The target is a hotdog fold thioesterase from Lactococcus: MTLIDQLQISNVQLTKNGFTAQMQLSFFHAQPQGYLNGGATLAFAEIASGMASNLLIEKGFFAVGKAIHANHLAPTKASGILKAQAILLHKSPHNHLWELSILNDQNKLISKITVENAIIKN

The starting design is a 69-residue minibinder: SNIEILTAQPLPELNSVVVNADVDGREFLFRVALDDPADPSEETQKFRDRMSPADIEQLAGMVLAKLRQ

Predicted complex (target, then binder):
């Protein structure tokens, strides 16, 4: 069982200008005080952005995470559904730049994240 | 295998359909190219979990049938 399996990311869907995704939270995602671990949020953003980039590129290429920047804006409990709403800010044959808003199941903004993916030949 | 299509979203610029499917309780995300549906790009299989070739062929047929409705 891999890291991706353990995170419980689901419902990755392309939208007109981006994607949405979900992550089911549990104790696995908690830091010691019971709040969502910011590292789990980073993993969610990078993995979901990678999946979305790979859906948008031609066969024979794949997306690799190049850079990630995050501001963790509010604590939240490690329970319920964490939601990602992403906009594709820049798309070229070699690079995708995603901007993600991470929301809890009460629609509170938890983190704002940018992910840059490099597009390389397989 | 028990395959259920959860969502199917057209991606016309790549002549493809993006599919979330449940296969025996596991969710898979992939892109089915309409000009080569038996060779899809499966995102979740990239690292570890792969659908069998038979399951891929079945899913491709299900996607094509859904588009003809």
């Amino acid at each position: 069982m891999t890291l991706i399996d353990q995170l419980q990311i689901s419902n990755v869907q392309l939208t007109k200008n981006g994607f949405t995704a979900q992550m089911q939270l549990s104790f696995f995602h908690a830091q010691p005080q019971g709040y969502l671990n910011g590292g789990a949020t980073l993993a969610f953003a990078e993995i979901a952005s990678g999946m979305a980039s790979n859906l948008l590129i031609e066969k024979g290429f794949f997306a690799v995470g190049k850079a990630i920047h995050a501001n963790h804006l509010a604590p939240t409990k490690a329970s319920g559904i964490l939601k990602a709403q992403a906009i594709l800010l820049h798309k070229s044959p070699h690079n995708h730049l995603w901007e993600l808003s991470i929301l809890n199941d009460q629609n509170k903004l938890i983190s704002k994240i940018t992910v840059e993916n490099a597009i390389i030949k397989n | 295998s028990n395959i259920e299509i959860l969502t199917a979203q057209p991606l016309p610029e790549l002549n493809s359909v993006v599919v979330n499917a449940d296969v025996d309780g596991r969710e898979f995300l992939f892109r089915v190219a309409l000009d080569d549906p038996a060779d899809p790009s499966e995102e979740t299989q990239k690292f570890r979990d792969r659908m069998s070739p038979a399951d891929i062929e079945q899913l491709a047929g299900m996607v094509l049938a859904k588009l003809r409705q």

The site combines a loop stretch of the target, Ile9 to Leu14, with helical residues Ile4, Asp5, Met51 and Asn54 to Leu56. Target Thr2, Ile57 and Lys59 lie in adjoining loops. The binder meets this surface mainly with three strands and its first helix.

All structures here are computed, as is every verdict on whether binding rises, falls or holds, and nothing is measured. Each step mutates the baseline, the best design up to that point.

## Step 1: D36E and E43T

One would expect the D36E/E43T variant to bind about as tightly as the baseline. The binder's loop residue 36 keeps its salt bridge to target Lys59, since Glu carries the same charge as Asp. In helix 1, the short Thr43 gives up Glu43's packing on target Met51 and Asn54 and its hydrogen bond to Asn54. New packing of binder Leu14 on target Glu58, and of binder Glu42 on Lys59, may compensate. The baseline stays.

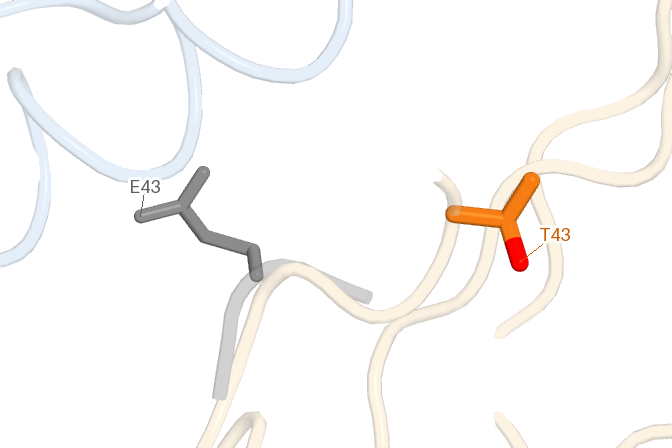
E43T, with the old binder laid onto the new pose and no target residue near enough to draw; close-ups show old side chains gray, new ones orange and target residues blue. In every panel, a dashed line is a polar contact in that particular model; the text goes by what most predictions agree on, which may be fewer bonds.

## Step 2: P10D and S41L

P10D with S41L against the baseline: predicted advantage to the variant. Binder position 10, in strand 1, has no stable target contact as Pro or Asp. In helix 1, Ser41 only grazes target Lys59, and Leu41 grazes Asn54 as well. Leucine suits a helix better than serine does, but the contacts explain little. Both mutations join the baseline.

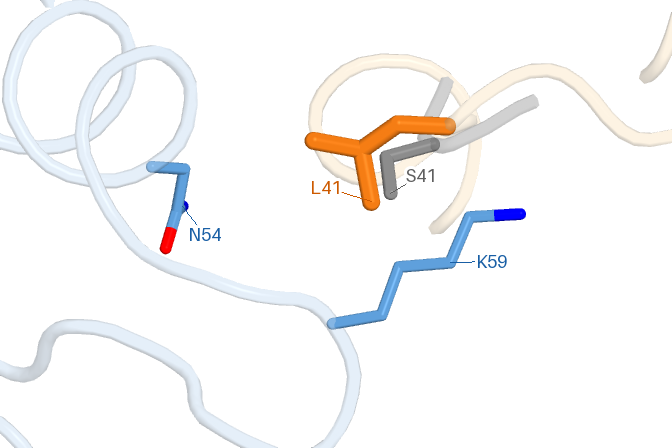
S41L beside target Asn54 and Lys59.

## Step 3: A33E and L34K

The A33E/L34K variant is predicted to bind about as well. Glu33, in the binder's strand 3, packs on target Lys59 where Ala made no lasting contact, while loop position 34 stays out of the interface. Binder Arg26 loses its salt bridge to target Asp5, so gain and loss may cancel. Neither mutation is kept.

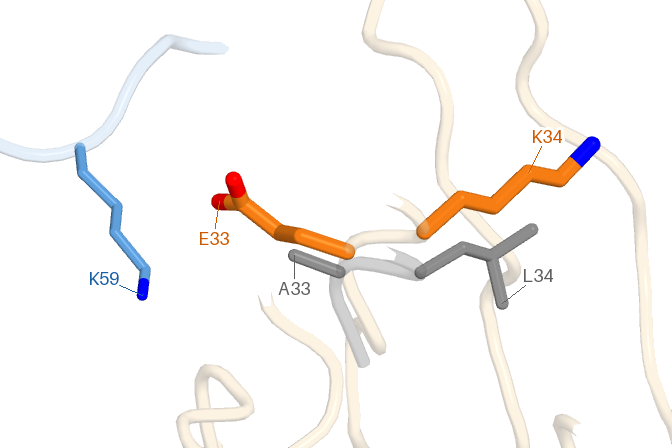
A33E and L34K with target Lys59.

## Step 4: E27D and R31N

One would expect E27D with R31N to bind far more weakly, and no reliable pose emerges. Both sit in the binder's strand 3. In the baseline, Glu27 packs on target Ser10 and hydrogen-bonds to the Asn11 backbone, while Arg31 packs on target Leu55 and bonds to the backbones of Leu55 and Ile57. The shorter replacements may fail to reach these partners. Both are discarded.

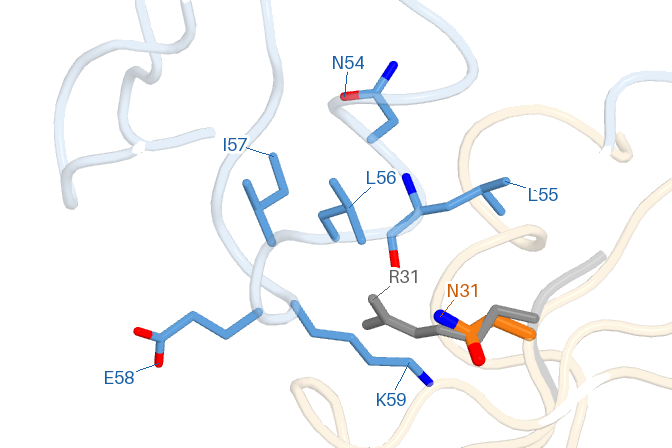
R31N laid onto the earlier pose, with target Asn54 through Lys59.

## Step 5: L14A and D39N

L14A with D39N against the baseline: a large predicted advantage to the baseline, which stays. The variant cannot be placed with confidence. Alanine removes most of the binder loop side chain that packs on target Leu56. Asn39, in helix 1, lacks the charge behind Asp39's salt bridge to target Lys59. Either loss could be responsible.

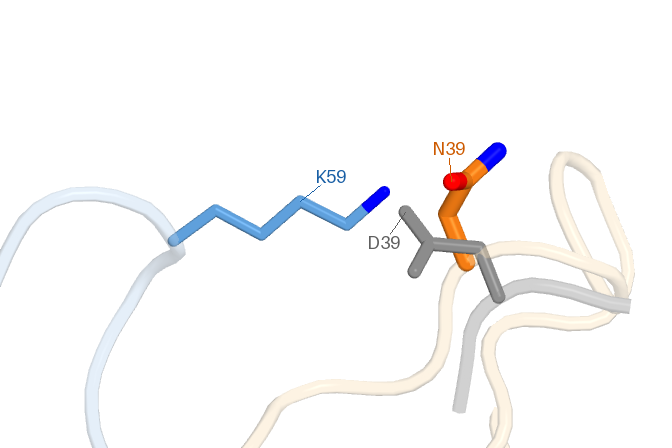
D39N beside target Lys59.

## Step 6: T7R and Q9N

The T7R/Q9N variant is predicted to bind worse and is dropped. In the binder's strand 1, Arg7 packs on and hydrogen-bonds to target Gln13, which Thr7 only brushed. However, Asn9 loses Gln9's packing on Gln13 and its bond to the target Leu14 backbone, probably because it is one carbon shorter. Binder Val18 replaces binder Leu11 against target Leu14, and binder Glu27 stops packing on target Ser10.

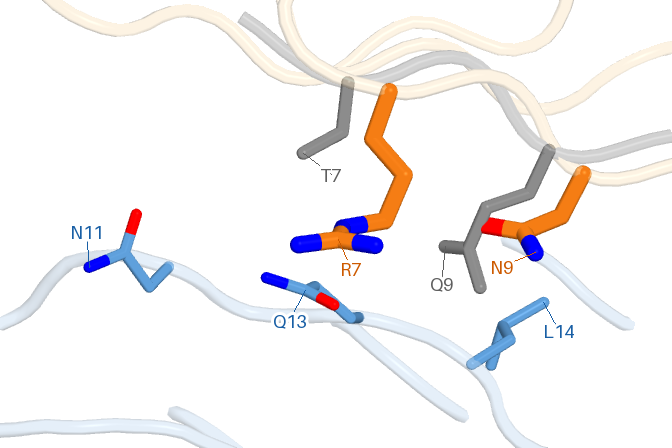
T7R and Q9N with target Asn11, Gln13 and Leu14.

## Step 7: L14Q and R31Y

One would expect L14Q with R31Y to bind much more weakly, and its pose is uncertain. Binder Gln14 offers a polar amide to the hydrophobic target Leu56. Binder Tyr31 is large, but its rigid ring is a poor substitute for arginine's flexible chain and multiple hydrogen-bond donors. Either could unsettle the grip around target Leu55 to Ile57. The baseline stands.

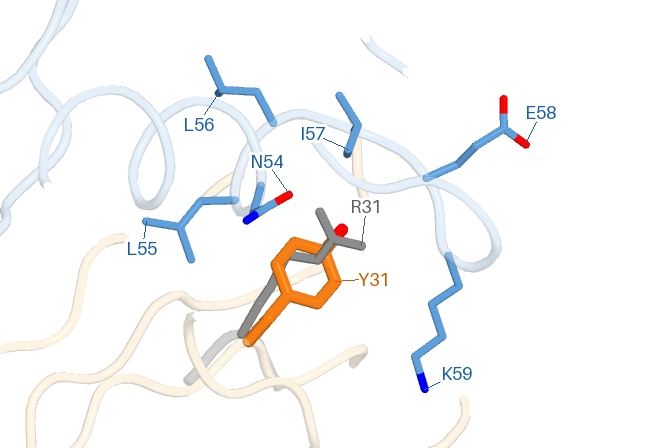
R31Y laid onto the earlier pose, with target Asn54 through Lys59.

## Step 8: D49L and Q58E

D49L with Q58E against the baseline: predicted advantage to the baseline, with no dependable pose for the variant. Neither the binder's loop residue Asp49 nor its helix 2 residue Gln58 has a persistent target contact, so the interface offers no explanation. An effect on the binder's own shape is possible. The pair is set aside.

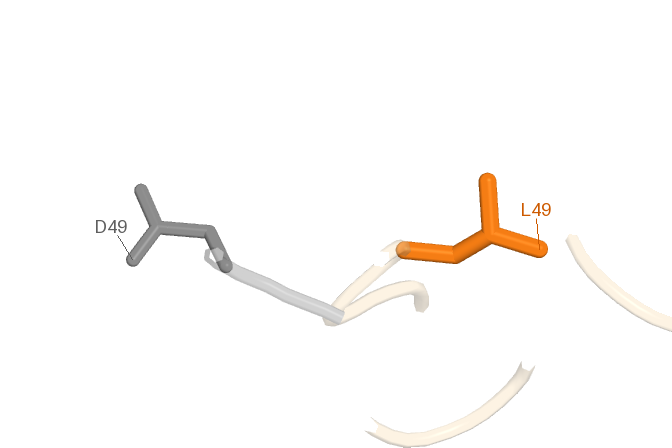
D49L laid onto the earlier pose, with no target residue close enough to show.

## Step 9: E27L and L41Y

The E27L/L41Y variant is predicted to bind worse. Binder Leu27 has no polar group to bond to the target Asn11 backbone and makes only glancing contact with Ser10. Binder Tyr41 loses even Leu41's faint contacts. Binder Arg31 gains a bond to the target Asn54 backbone, apparently too little to compensate. The baseline is unchanged.

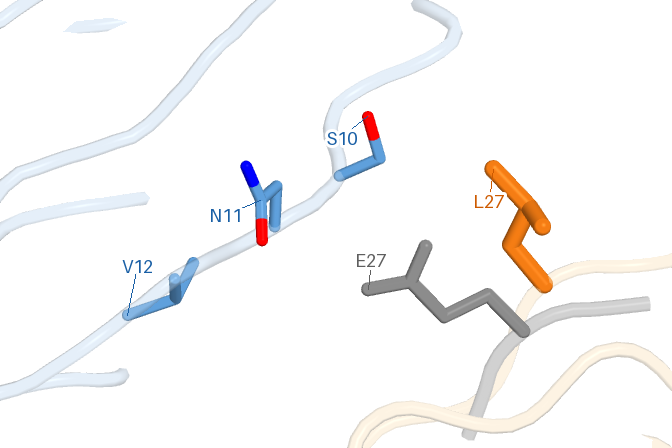
E27L with target Ser10, Asn11 and Val12.

## Step 10: Q9S and N20S

One would expect Q9S with N20S to bind far more weakly, and no trustworthy pose is found. In the baseline, binder Gln9 bonds to the backbone of target Leu14, and Asn20, in strand 2, to that of target Val12. Serine can hydrogen-bond too, but it may be too short to span these gaps. Neither mutation carries forward.

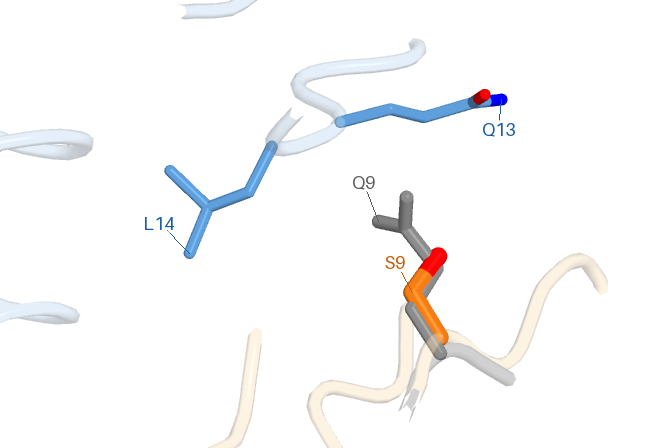
Q9S with target Gln13 and Leu14.

## Step 11: L11Q and E43S

L11Q with E43S against the baseline: a large predicted advantage to the baseline, which is retained. The variant's placement is doubtful. Binder Leu11, in strand 1, packs on target Leu14, and binder Glu43 on target Asn54. Since a short residue at 43 is tolerated in step 1, the polar Gln11 is the likelier cause, though it is not tested alone.

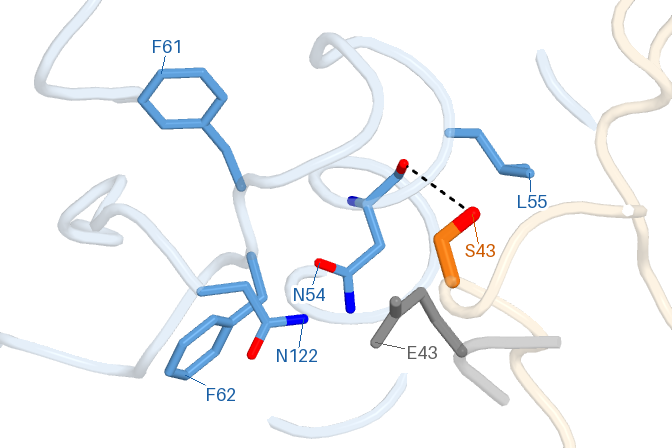
E43S with target Asn54, Leu55, Phe61, Phe62 and Asn122.

## Step 12: T44V and A65E

The T44V/A65E variant is predicted to bind far better. In the binder's helix 1, Val44 loses Thr44's packing on target Met51, while position 65, in helix 2, remains out of contact.

The pose shifts. Binder Arg50 now packs on target Thr2 and Ile4, and binder Arg26 on target Asp5. Binder Asn20 loses its bond to target Val12, Asp39 its backbone bond to target Lys59, and Glu43 its packing on target Asn54. The gain plausibly comes from this new seating, though neither mutation can be credited alone. Both enter the baseline.

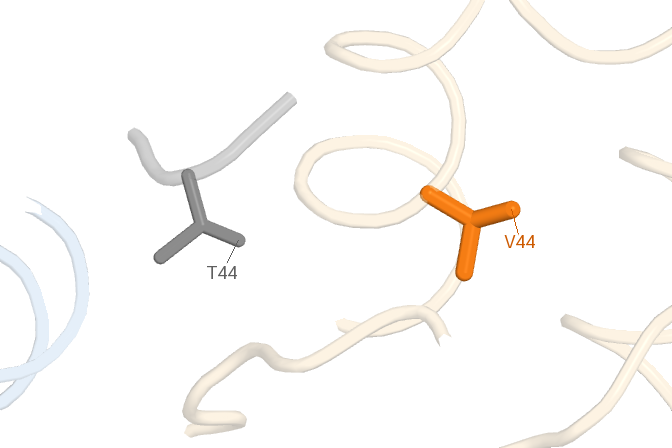
T44V, with the old binder laid onto the new pose and no target residue within drawing range.

## Step 13: E27Q and D49N

One would expect E27Q with D49N to bind more tightly. Binder Gln27 preserves Glu27's reach, its packing on target Ser10 and its bond to the Asn11 backbone. Binder Asn49, like Asp49, just skims target Thr2. The contacts do not explain the gain, but shedding negative charge may help near a surface bearing target Asp5. This variant becomes the baseline.

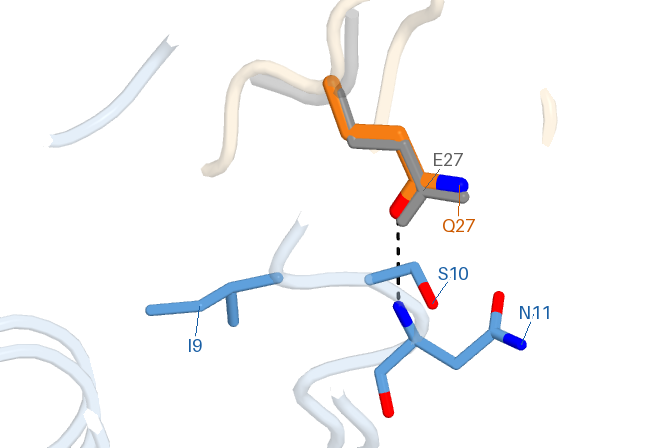
E27Q with target Ile9, Ser10 and Asn11.

## Step 14: Q9V and V18M

Q9V with V18M against the baseline: a large predicted advantage to the baseline. Binder Met18, in strand 2, packs on target Leu55 as Val18 does. The Val9 side chain cannot hydrogen-bond to the target Leu14 backbone, and binder Leu11 also loses its packing on that residue. As in step 6, the two contacts disappear together, suggesting that Gln9 helps seat strand 1. The variant is dropped.

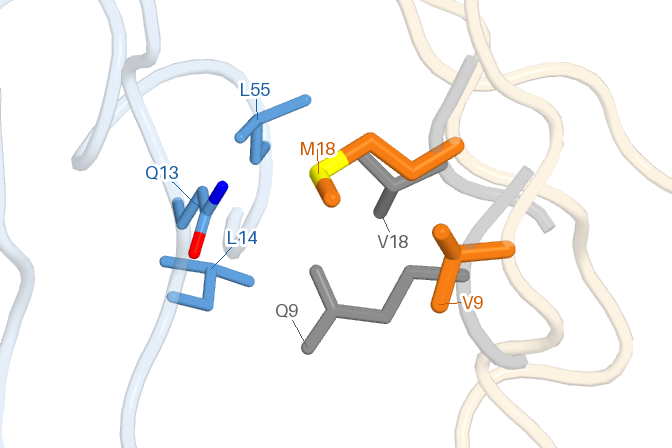
V18M and Q9V with target Gln13, Leu14 and Leu55.

## Step 15: N20R and R50K

The N20R/R50K variant is predicted to bind much worse and is not kept. Binder Arg20 packs on and bonds to target Asn11, which Asn20 hardly reaches. In the binder's loop, Lys50 keeps the salt bridge to target Asp5 but loses Arg50's packing on Thr2, Ile4 and Asp5. Binder Arg26 also stops packing on Asp5. Arginine's broad, flat tip may matter here beyond its charge.

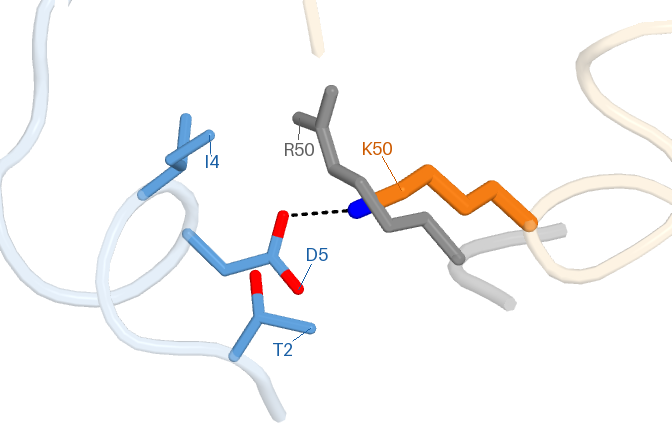
R50K with target Thr2, Ile4 and Asp5.

## Step 16: N20Y and F30V

One would expect N20Y with F30V to bind far more weakly. Binder Tyr20 packs on target Gln13 and bonds to the target Leu14 backbone, and binder Gln27 gains packing on target Asn11. Yet Val30, in strand 3, loses Phe30's light contact with target Leu55, and binder Arg50 no longer packs on target Asp5. These losses seem small for the outcome, so removing the Phe30 ring may also disturb the binder's fold. The baseline holds.

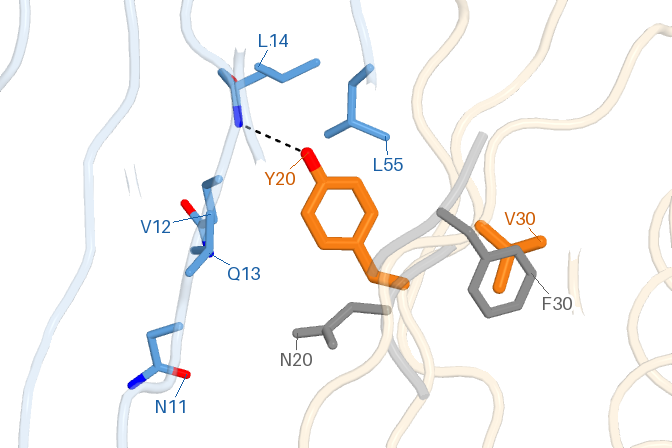
N20Y and F30V with target Asn11 through Leu14 and Leu55.

## Step 17: L14M and R31Q

L14M with R31Q against the baseline: a large predicted advantage to the baseline, which stays. Binder Met14 still packs on target Leu56. Binder Gln31 keeps the bond to the target Leu55 backbone but loses the Ile57 bond and the packing on Leu55, consistent with a need for arginine's reach. Across the interface, binder Gln9 loses its bond to target Leu14.

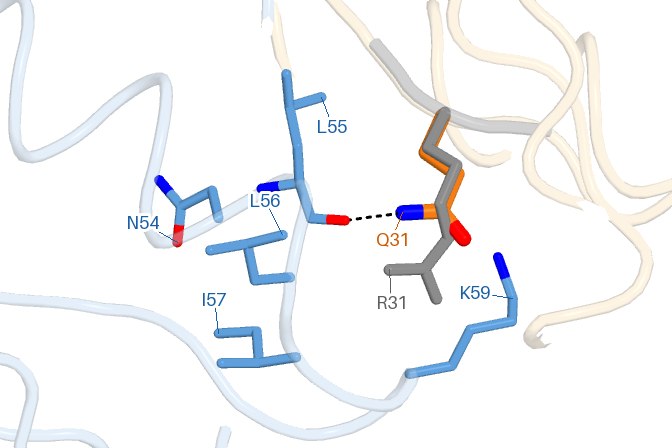
R31Q with target Asn54 through Ile57 and Lys59.

## What the target wants

The best design, from step 13, carries P10D, E27Q, S41L, T44V, D49N and A65E: SNIEILTAQDLPELNSVVVNADVDGRQFLFRVALDDPADPLEEVQKFRNRMSPADIEQLAGMVLEKLRQ

It is predicted to bind far better than the starting design, with a confidently modelled interface.

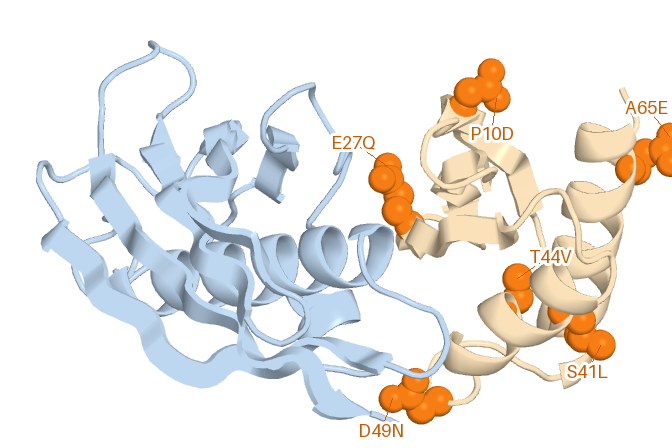
The final complex, with the target pale blue, the binder pale orange and side chains that differ from the start as orange spheres.

The predictions favor hydrophobic binder residues over the target's nonpolar side chains: Leu11 on target Leu14, Leu14 on target Leu56, Val18 on target Leu55, and Leu29 on target Val12 and Leu55. They favor long polar side chains that reach the target's backbone: Gln9 to Leu14, Gln27 to Asn11, and Arg31 to Leu55 and Ile57. Complementary charges flank these, with binder Arg26 and Arg50 at target Asp5, and binder Asp39 and Glu43 at target Lys59. Binder Arg50 also packs on target Thr2 and Ile4.

Because mutations come in pairs, individual assignments remain inferences. Still, the predictions argue against shortening binder residues 9, 27 or 31, putting polar groups at 11 or 14, or exchanging Arg50 for lysine. They also give no support to bulky residues at 20, even when these add contacts.